# Side-chain replacements in a nanobody against a calcium binding protein

The target is a calcium binding protein from Streptomycetaceae: MRALGRAELEALIAEATVDAYGEDEELTGLFTMIEESLAVPFGTTVLGVEVIVRGVDLAQDGRIVALCSRGTARQRIGILELPMPTPAPDGVEWIEAYRHWSR

The starting binder is a nanobody (VHH), numbered sequentially along its chain: EVQLVESGGGLVQAGGSLRLSCAASGFKDFPRLMGWYRQAPGKQRVVVASISSSGYTIYPDSVKGRFTISRDNAKNTVYLQMNSLKPEDTAVYYCAKIRYIRGREEDHWGQGTQVTVSS

Predicted structure:
């Protein structure tokens, strides 16, 4: 997927944060867009290890995390630190909106 | 079929406390964001607490410090501890999947539980 421009990212953020008051509600809106739009499951490689991303959650510290698995092992990885596969899953634009919002 | 059953409401004097419970069934996966709305007569429903599966919580200023949301993911249950209640907290309280995105209305509502706070 090609990189989105600033105006495109700001439009996505505006859509995700309609009716949001303050950063906590904005974060929840961005989380909702990722959770509803990101095509899961998908595979990706982290430090040479293949993992399956099966969903997302909003961690207690306010980070959006990917719910990753390898066999029976489970691990949470911050969604902004997760390498995206090529081709990227549908819905990745919402991760990029979150990245932009969080700067 | 999704069912949401709220309980624990009642009549209480100002300054008092109530604990609400919500039993949810029929979801394919218990939603990652759950919470409580309230609706006073003639008003629209508004969110008063939300919680993620991992325990991230949000409260509007009107209830912050007085209300505490919690959830038990294994039992598909959400709770609301309401302390220092005020007459303006009088409303029907509903649990639901929480959304802050315009244009997406919740499809599933229980009957709610009435909270009445007298002065």
């Amino acid at each position: 997927m090609r990189a989105l421009g600033r105006a495109e990212l700001e439009a996505l953020i505006a859509e995700a944060t309609v009716d949001a008051y303050g950063e906590d509600e904005e974060l929840t809106g961005l989380f909702t867009m990722i959770e509803e739009s990101l095509a899961v499951p998908f595979g990706t490689t982290v430090l040479g290890v293949e993992v399956i991303v099966r969903g997302v959650d909003l961690a207690q510290d306010g980070r959006i995390v990917a719910l990753c698995s390898r066999g029976t092992a489970r691990q949470r990885i911050g969604i902004l630190e997760l390498p995206m596969p090529t081709p990227a899953p549908d819905g990745v634009e919402w991760i990029e909106a979150y990245r932009h919002w969080s700067r | 079929e999704v069912q949401l059953v709220e309980s624990g409401g009642g009549l209480v004097q100002a300054g008092g406390s109530l604990r609400l419970s919500c039993a949810a069934s029929g979801f394919k996966d218990f939603p990652r964001l759950m919470g409580w709305y309230r609706q006073a007569p003639g008003k629209q429903r508004v969110v008063v607490a939300s919680i993620s599966s991992s325990g991230y919580t949000i409260y509007p200023d009107s209830v912050k410090g007085r209300f505490t949301i919690s959830r038990d993911n294994a039992k598909n249950t959400v709770y609301l501890q309401m302390n220092s209640l005020k007459p303006e907290d009088t409303a029907v309280y509903y649990c639901a999947k929480i959304r802050y995105i315009r244009g997406r209305e919740e499809d599933h509502w229980g009957q709610g539980t009435q909270v009445t706070v007298s002065s």

All structures and changes in binding described here are computed predictions, not measurements.

## Arg102Lys

If Arg102Lys were the only difference from the starting design, would binding remain the same?

Prediction: Yes, it is expected to stay about the same. Arginine and lysine both rest against the target's Val18 from this CDR3 position, so either long, positive side chain seems to serve. Arg102 is kept.

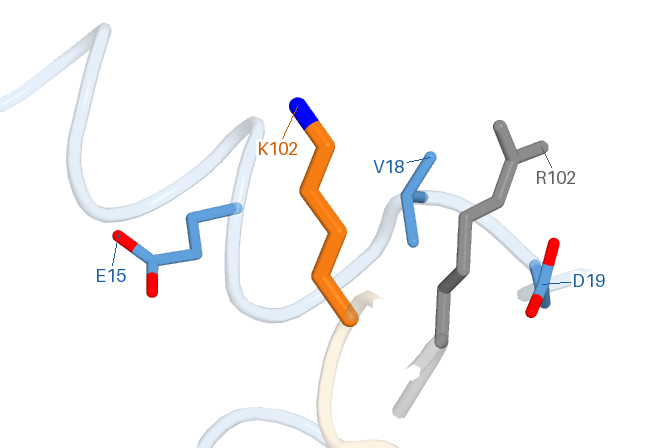
Arg102Lys, with the old side chain in gray, the new one in orange and target Glu15, Val18 and Asp19 in blue. These views use one predicted model apiece and draw its polar contacts as dashes; some don't hold up in repeat predictions, and the text doesn't count them.

## Tyr56Val + Arg99Lys + Tyr100Lys

Does the Tyr56Val + Arg99Lys + Tyr100Lys variant bind more tightly or more loosely than the starting design?

Prediction: Far more loosely. Beforehand, Tyr56 in CDR2 hydrogen-bonds to target Asp24 and lies against Leu27, Leu58, Gln60 and Gly62. In CDR3, Arg99 forms a salt bridge with target Glu36, and Tyr100 touches target Glu25 and Thr28. The variant cannot be placed reliably on the target. Losing two aromatic rings is a plausible cause, but no single replacement can be blamed.

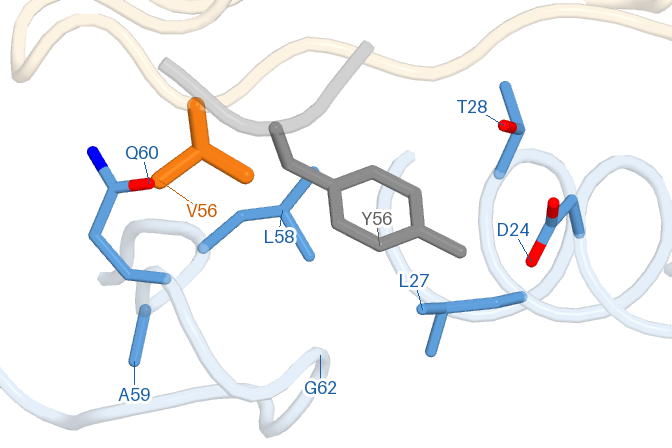
Tyr56Val among target Asp24, Leu27, Leu58, Gln60 and Gly62.

## Leu33Phe

Where does the Leu33Phe variant stand relative to the starting design?

Prediction: Far behind it. Leu33 in CDR1 sits against Thr28 and Phe31 on a target helix, and with phenylalanine no dependable bound arrangement emerges. Both side chains are hydrophobic, which suggests that the rigid ring is too bulky for the space.

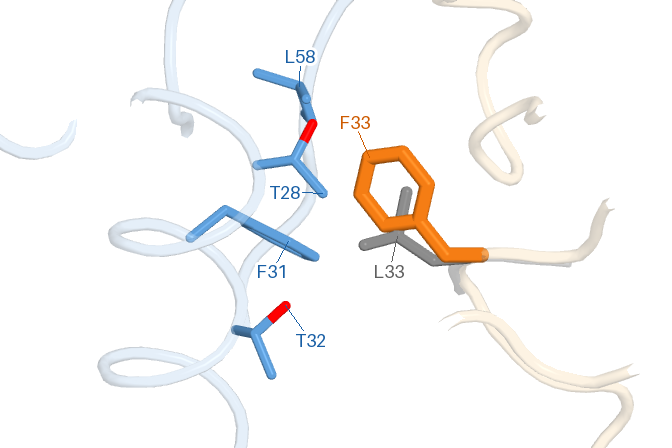
Leu33Phe beside target Thr28, Phe31, Thr32 and Leu58.

## Ile101Ser

Claim: the Ile101Ser variant is a better binder than the starting design. Agree or disagree?

Prediction: Agree, it is expected to bind better. Ile101 in CDR3 touches target Thr32 and Met33, whereas serine lies against target Ala16. Binder Tyr100 gains a backbone hydrogen bond with target Asp19, and binder Lys97 a salt bridge with target Glu35. The small side chain may let the loop settle closer, outweighing a new approach of like charges between binder Glu105 and target Glu36. Ile101Ser is carried forward.

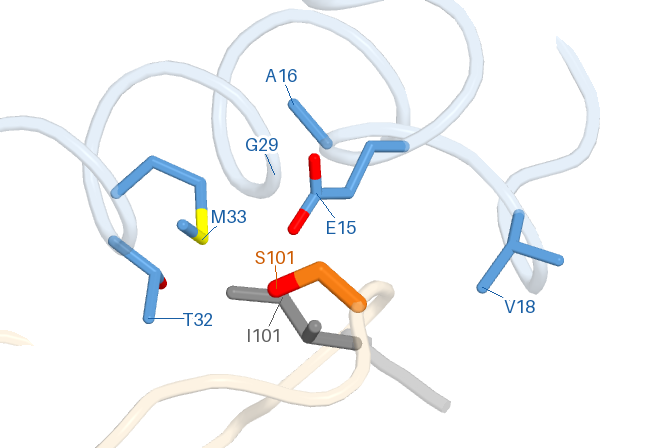
Ile101Ser near target Ala16, Gly29, Thr32 and Met33.

## Arg99Ile

If Arg99Ile were the only difference from the best design so far, would binding remain the same?

Prediction: No, it is expected to decrease. Isoleucine cannot reproduce arginine's salt bridge with target Glu36 and finds no lasting contact. The binder also loses the links from Lys97 to target Glu35 and from Tyr100 to target Asp19. Its Arg104 pairs with Glu36 instead, apparently without making up the loss.

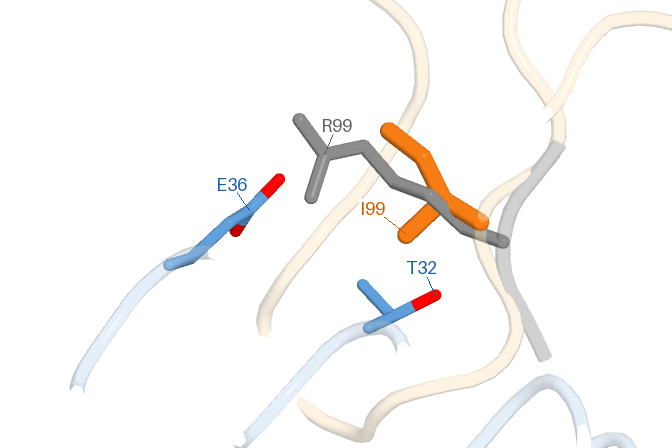
Arg99Ile with target Thr32 and Glu36.

## Ser52Thr + Ser53Gly + Ile58Asn

Does Ser52Thr + Ser53Gly + Ile58Asn tighten or loosen binding compared with the best design so far?

Prediction: It loosens modelled binding greatly. In CDR2, Thr52 keeps the hydrogen bond to the backbone of target Leu58, and Gly53, like serine, only grazes target Asp57. Asn58 retains isoleucine's contact with target Asp24 but loses Thr28, while binder Leu33 parts from target Phe31. Reduced hydrophobic packing may contribute, though the three effects cannot be separated.

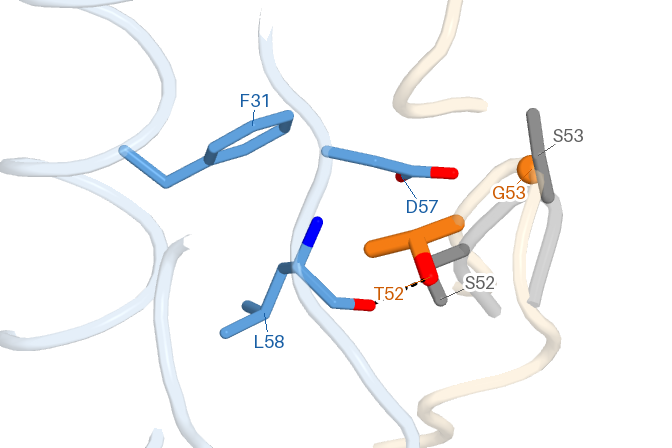
Ser52Thr and Ser53Gly near target Phe31, Asp57 and Leu58.

## Glu106Asp

Where does the Glu106Asp variant stand relative to the best design so far?

Prediction: About level with it. The replacement shortens an acidic CDR3 side chain by one carbon, and neither version stays in contact with the target. Glu106 remains in place.

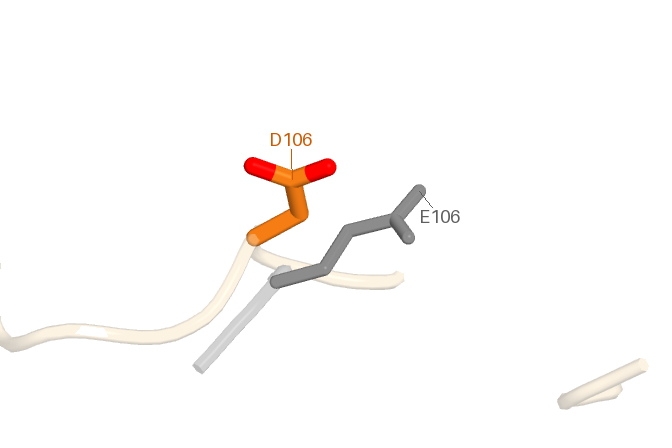
Glu106Asp, with no target residue close enough to be drawn.

## Arg99Ser

Claim: the Arg99Ser variant is a better binder than the best design so far. Agree or disagree?

Prediction: Disagree; it is expected to bind worse. Serine gives up the salt bridge with target Glu36, and binder Lys97 again loses target Glu35. A small polar residue and a hydrophobic one both fall short here, which points to a need for arginine's charge and reach.

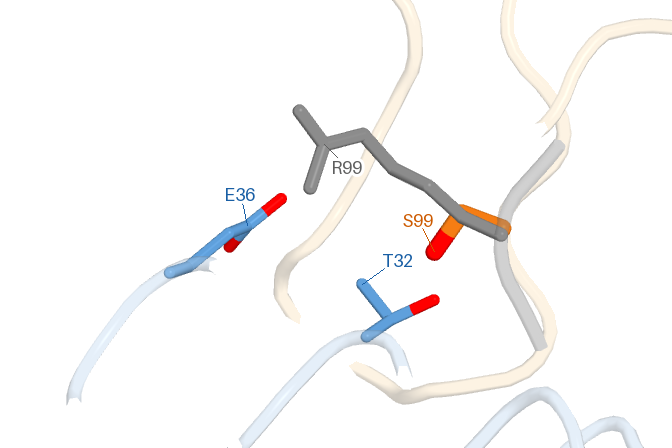
Arg99Ser with target Thr32 and Glu36.

## Tyr100Phe

If Tyr100Phe were the only difference from the best design so far, would binding remain the same?

Prediction: No, it is expected to increase. Without its hydroxyl, the ring still lies against target Asp19, Ala20, Glu25 and Thr28, and the backbone bond to Asp19 persists. The backbone bond to target Val18 and the contact with Gly29 disappear, so the contacts do not explain the gain. Phenylalanine may simply cost less to withdraw from water. Tyr100Phe joins Ile101Ser.

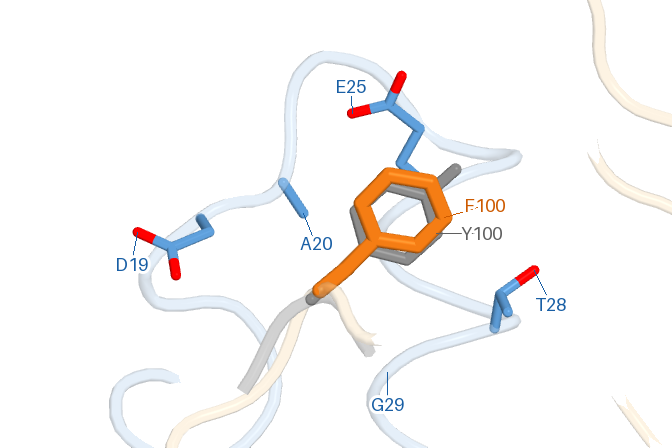
Tyr100Phe among target Asp19, Ala20, Glu25, Thr28 and Gly29.

## Glu106Asp in the Phe100 design

With Phe100 now present, does the Glu106Asp variant bind more tightly or more loosely than the best design so far?

Prediction: More tightly. Position 106 still has no lasting target contact, but binder Phe100 regains the backbone hydrogen bond with target Val18. An indirect effect on the shape of CDR3 is possible, and since the same replacement is neutral alongside Tyr100, the benefit seems to depend on context. Glu106Asp is carried forward.

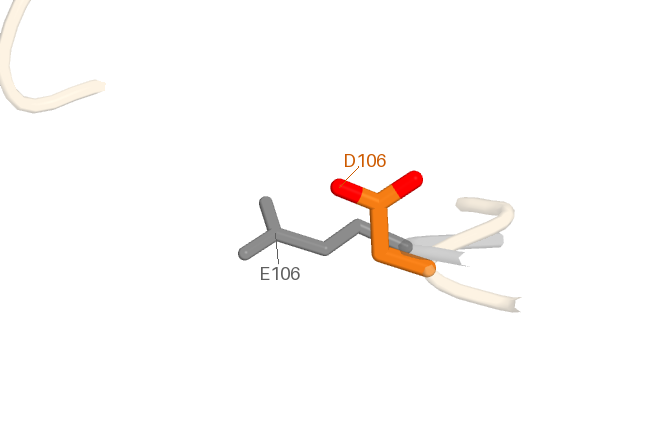
Glu106Asp, with no target residue near enough to appear.

## Ser101His

Where does the Ser101His variant stand relative to the best design so far?

Prediction: Far behind it. Serine now nestles against target Ala16, Gly29 and Met33. Histidine keeps Met33, leaves the other two, touches target Thr32 and hydrogen-bonds to Glu36. The added bond seems a poor exchange for the close fit of a small residue.

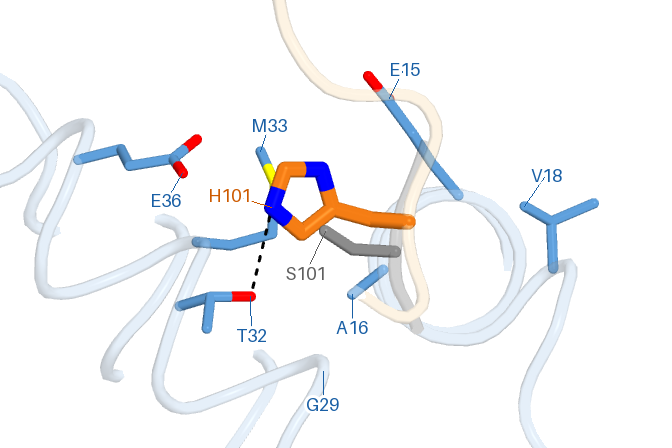
Ser101His near target Ala16, Gly29, Thr32, Met33 and Glu36.

## Arg32Ser + Arg99Pro + Arg102Lys

Claim: the Arg32Ser + Arg99Pro + Arg102Lys variant binds better than the best design so far. Agree or disagree?

Prediction: Disagree; its computed binding is far worse. Arg32 in CDR1 forms a salt bridge with target Asp57 and a hydrogen bond to the backbone of Val56. Serine loses both, though it still touches target Phe31 and bonds to Glu35. Pro99 gives up the bridge to target Glu36, Lys102 lacks arginine's backbone bond with target Glu15, and binder Phe100 loses both of its backbone bonds to the target. Any of these losses could contribute.

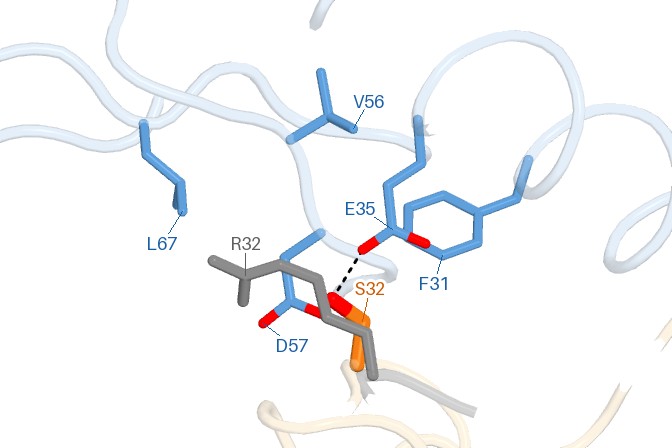
Arg32Ser beside target Phe31, Glu35, Val56 and Asp57.

## Ser101Tyr

If Ser101Tyr were the only difference from the best design so far, would binding remain the same?

Prediction: No, it is expected to fall sharply. Tyrosine touches only Met33 of the target, giving up Ala16 and Gly29, and neighbouring binder Phe100 loses its backbone bond with target Asp19. Isoleucine, histidine and tyrosine all trail serine, suggesting that bulk here displaces the loop.

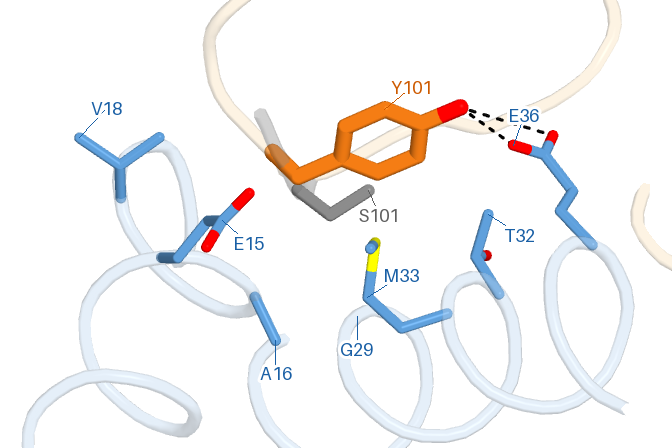
Ser101Tyr near target Ala16, Val18, Gly29 and Met33.

## Arg99His

Does the Arg99His variant bind more tightly or more loosely than the best design so far?

Prediction: Far more loosely. Histidine is shorter than arginine and mostly uncharged at neutral pH, and it holds no lasting target contact. The salt bridge with target Glu36 goes, as does the backbone bond from binder Phe100 to target Val18. This again fits a need for a long, positive side chain.

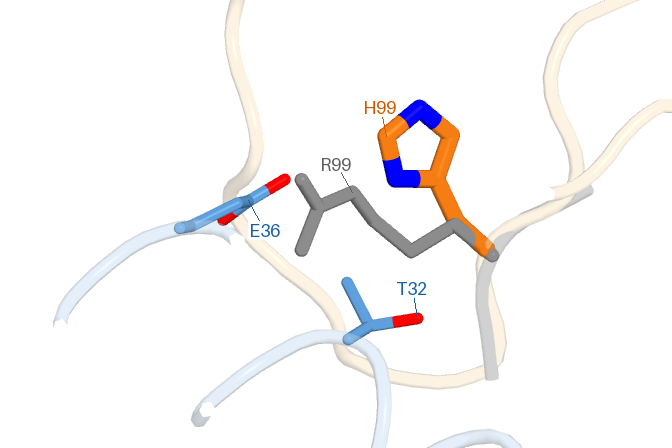
Arg99His with target Thr32 and Glu36.

## Ser54Leu + Phe100His + Ser101Tyr

Where does the Ser54Leu + Phe100His + Ser101Tyr variant stand relative to the best design so far?

Prediction: Behind it. In CDR2, Leu54 trades serine's hydrogen bonds to target Asp57 and Arg76 for packing against them. His100 loses phenylalanine's contacts and only brushes target Ala16, while Tyr101 shifts to target Glu25. The predicted drop is smaller than for Ser101Tyr alone, a difference the contacts do not clearly explain.

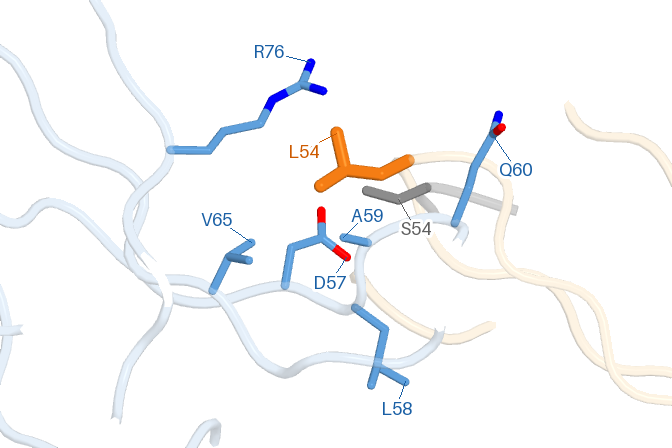
Ser54Leu among target Asp57, Leu58, Ala59, Gln60 and Arg76.

## Ser52Asp + Gly55Thr + Phe100Leu

Claim: the Ser52Asp + Gly55Thr + Phe100Leu variant binds better than the best design so far. Agree or disagree?

Prediction: Disagree; it is expected to bind far worse. Before the change, binder Ser52 bonds to the backbone of target Leu58, Gly55 skims target Gln60, and Phe100 spans the target's Asp19 loop and Glu25 helix. The variant's position on the target is too uncertain to assign new contacts. Both CDR2 and CDR3 may be disturbed, and this variant alone cannot apportion the damage.

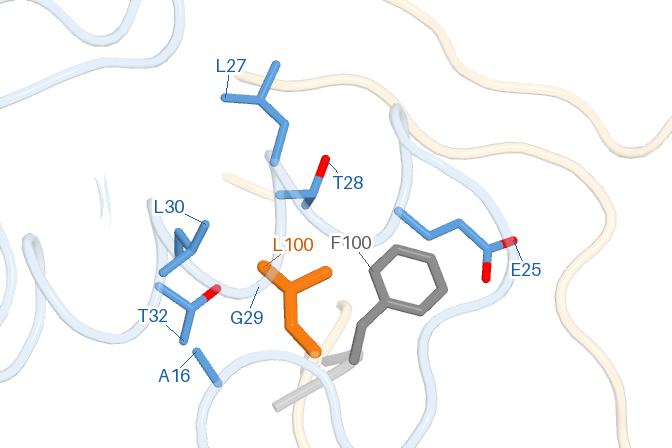
Phe100Leu, with the variant laid onto the earlier design's pose, near target Ala16, Glu25, Thr28 and Gly29.

## Ser52Asp

If Ser52Asp were the only difference from the best design so far, would binding remain the same?

Prediction: No, modelled binding drops steeply, and again no reliable complex emerges. Serine's hydroxyl can donate a hydrogen bond to the backbone of target Leu58. A charged aspartate cannot, and it would also bring negative charge near target Asp57, so either effect may be responsible. This replacement could account for the preceding result, leaving the effects of Gly55Thr and Phe100Leu unknown.

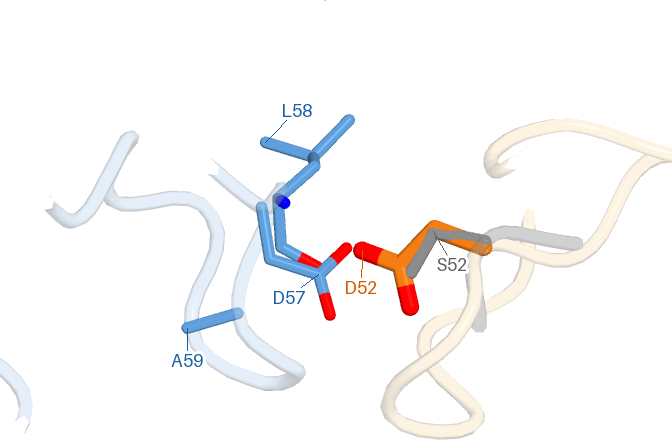
Ser52Asp, with the variant laid onto the earlier design's pose, beside target Asp57, Leu58 and Ala59.

## Leu33Ile + Gly55Ala + Thr57Ile

Does the Leu33Ile + Gly55Ala + Thr57Ile variant bind more tightly or more loosely than the best design so far?

Prediction: More tightly. Ile33 keeps leucine's contacts with target Thr28 and Phe31 and adds Leu58, perhaps because it branches differently at the same size. In CDR2, Ala55 only skims target Gln60 and Ile57 has no lasting contact, just like their predecessors. Nearby, binder Ser54 gains a backbone bond with target Gln60, and binder Tyr56 settles against target Asp24. The credit belongs to the set, and all three are carried forward.

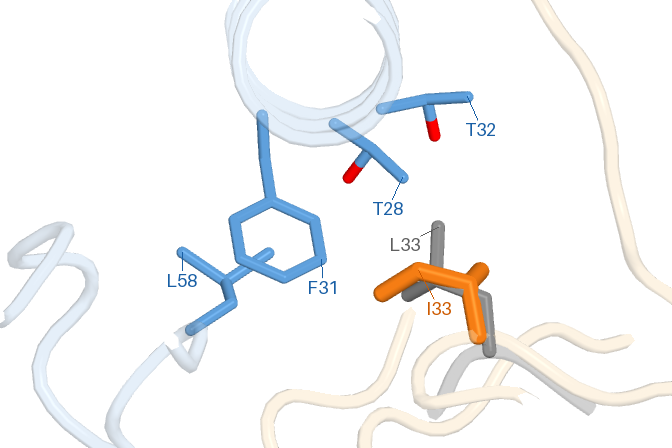
Leu33Ile beside target Thr28, Phe31, Thr32 and Leu58.

## Ile58Tyr

Where does the Ile58Tyr variant stand relative to the best design so far?

Prediction: Far behind it. Tyrosine keeps isoleucine's contacts with target Asp24 and Glu25 and adds a hydrogen bond to Glu25. However, binder Tyr56 loses its packing against Asp24, and binder Arg32 its bond to the backbone of target Val56. The larger ring may nudge the binder out of position, costing more than the new bond returns.

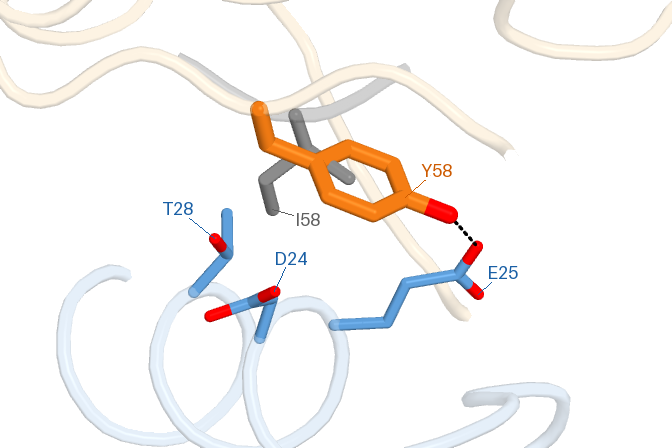
Ile58Tyr with target Asp24, Glu25 and Thr28.

## What this target wants from a binder

The best design overall carries Leu33Ile + Gly55Ala + Thr57Ile + Tyr100Phe + Ile101Ser + Glu106Asp. It is predicted to bind far better than the starting design, and its interface is modelled with confidence.

Its sequence is: EVQLVESGGGLVQAGGSLRLSCAASGFKDFPRIMGWYRQAPGKQRVVVASISSSAYIIYPDSVKGRFTISRDNAKNTVYLQMNSLKPEDTAVYYCAKIRFSRGREDDHWGQGTQVTVSS

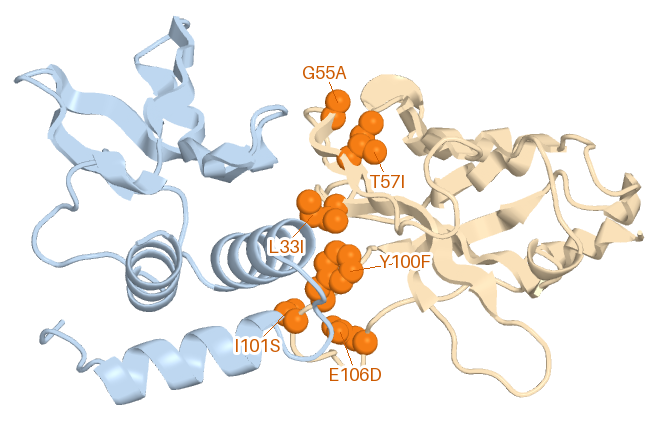
The whole final complex, with the target in pale blue, the binder in pale orange and the side chains that differ from the start as orange spheres.

The target site is rich in acidic residues, and the predictions favor long, positive side chains facing them. In the final model, binder Lys97, Arg99 and Arg104 pair with target Glu36, binder Arg32 with target Asp57, and binder Arg102 with target Glu15. The evidence is strongest for Arg99, where isoleucine, serine and histidine each weaken predicted binding.

In the middle of CDR3, the predictions favor phenylalanine at 100 and a small residue, serine, at 101, with the loop's backbone bonding to target Glu15, Val18 and Asp19. Binder Asp106 appears to help indirectly once Phe100 is present.

In CDR1 and CDR2, they favor aliphatic side chains at 33 and 58, with Ile33 supported only together with Ala55 and Ile57. Binder Ser52 bonds to the target strand at Leu58. Ser53 and Ser54 of the binder add hydrogen bonds and Tyr56 broad aromatic packing, though none of these three is tested alone.

The predictions argue against aspartate at binder position 52, aromatic rings at 33, 58 or 101, and removing the charge at 99. They also suggest that an extra hydrogen bond is not worth a side chain that unsettles its neighbours.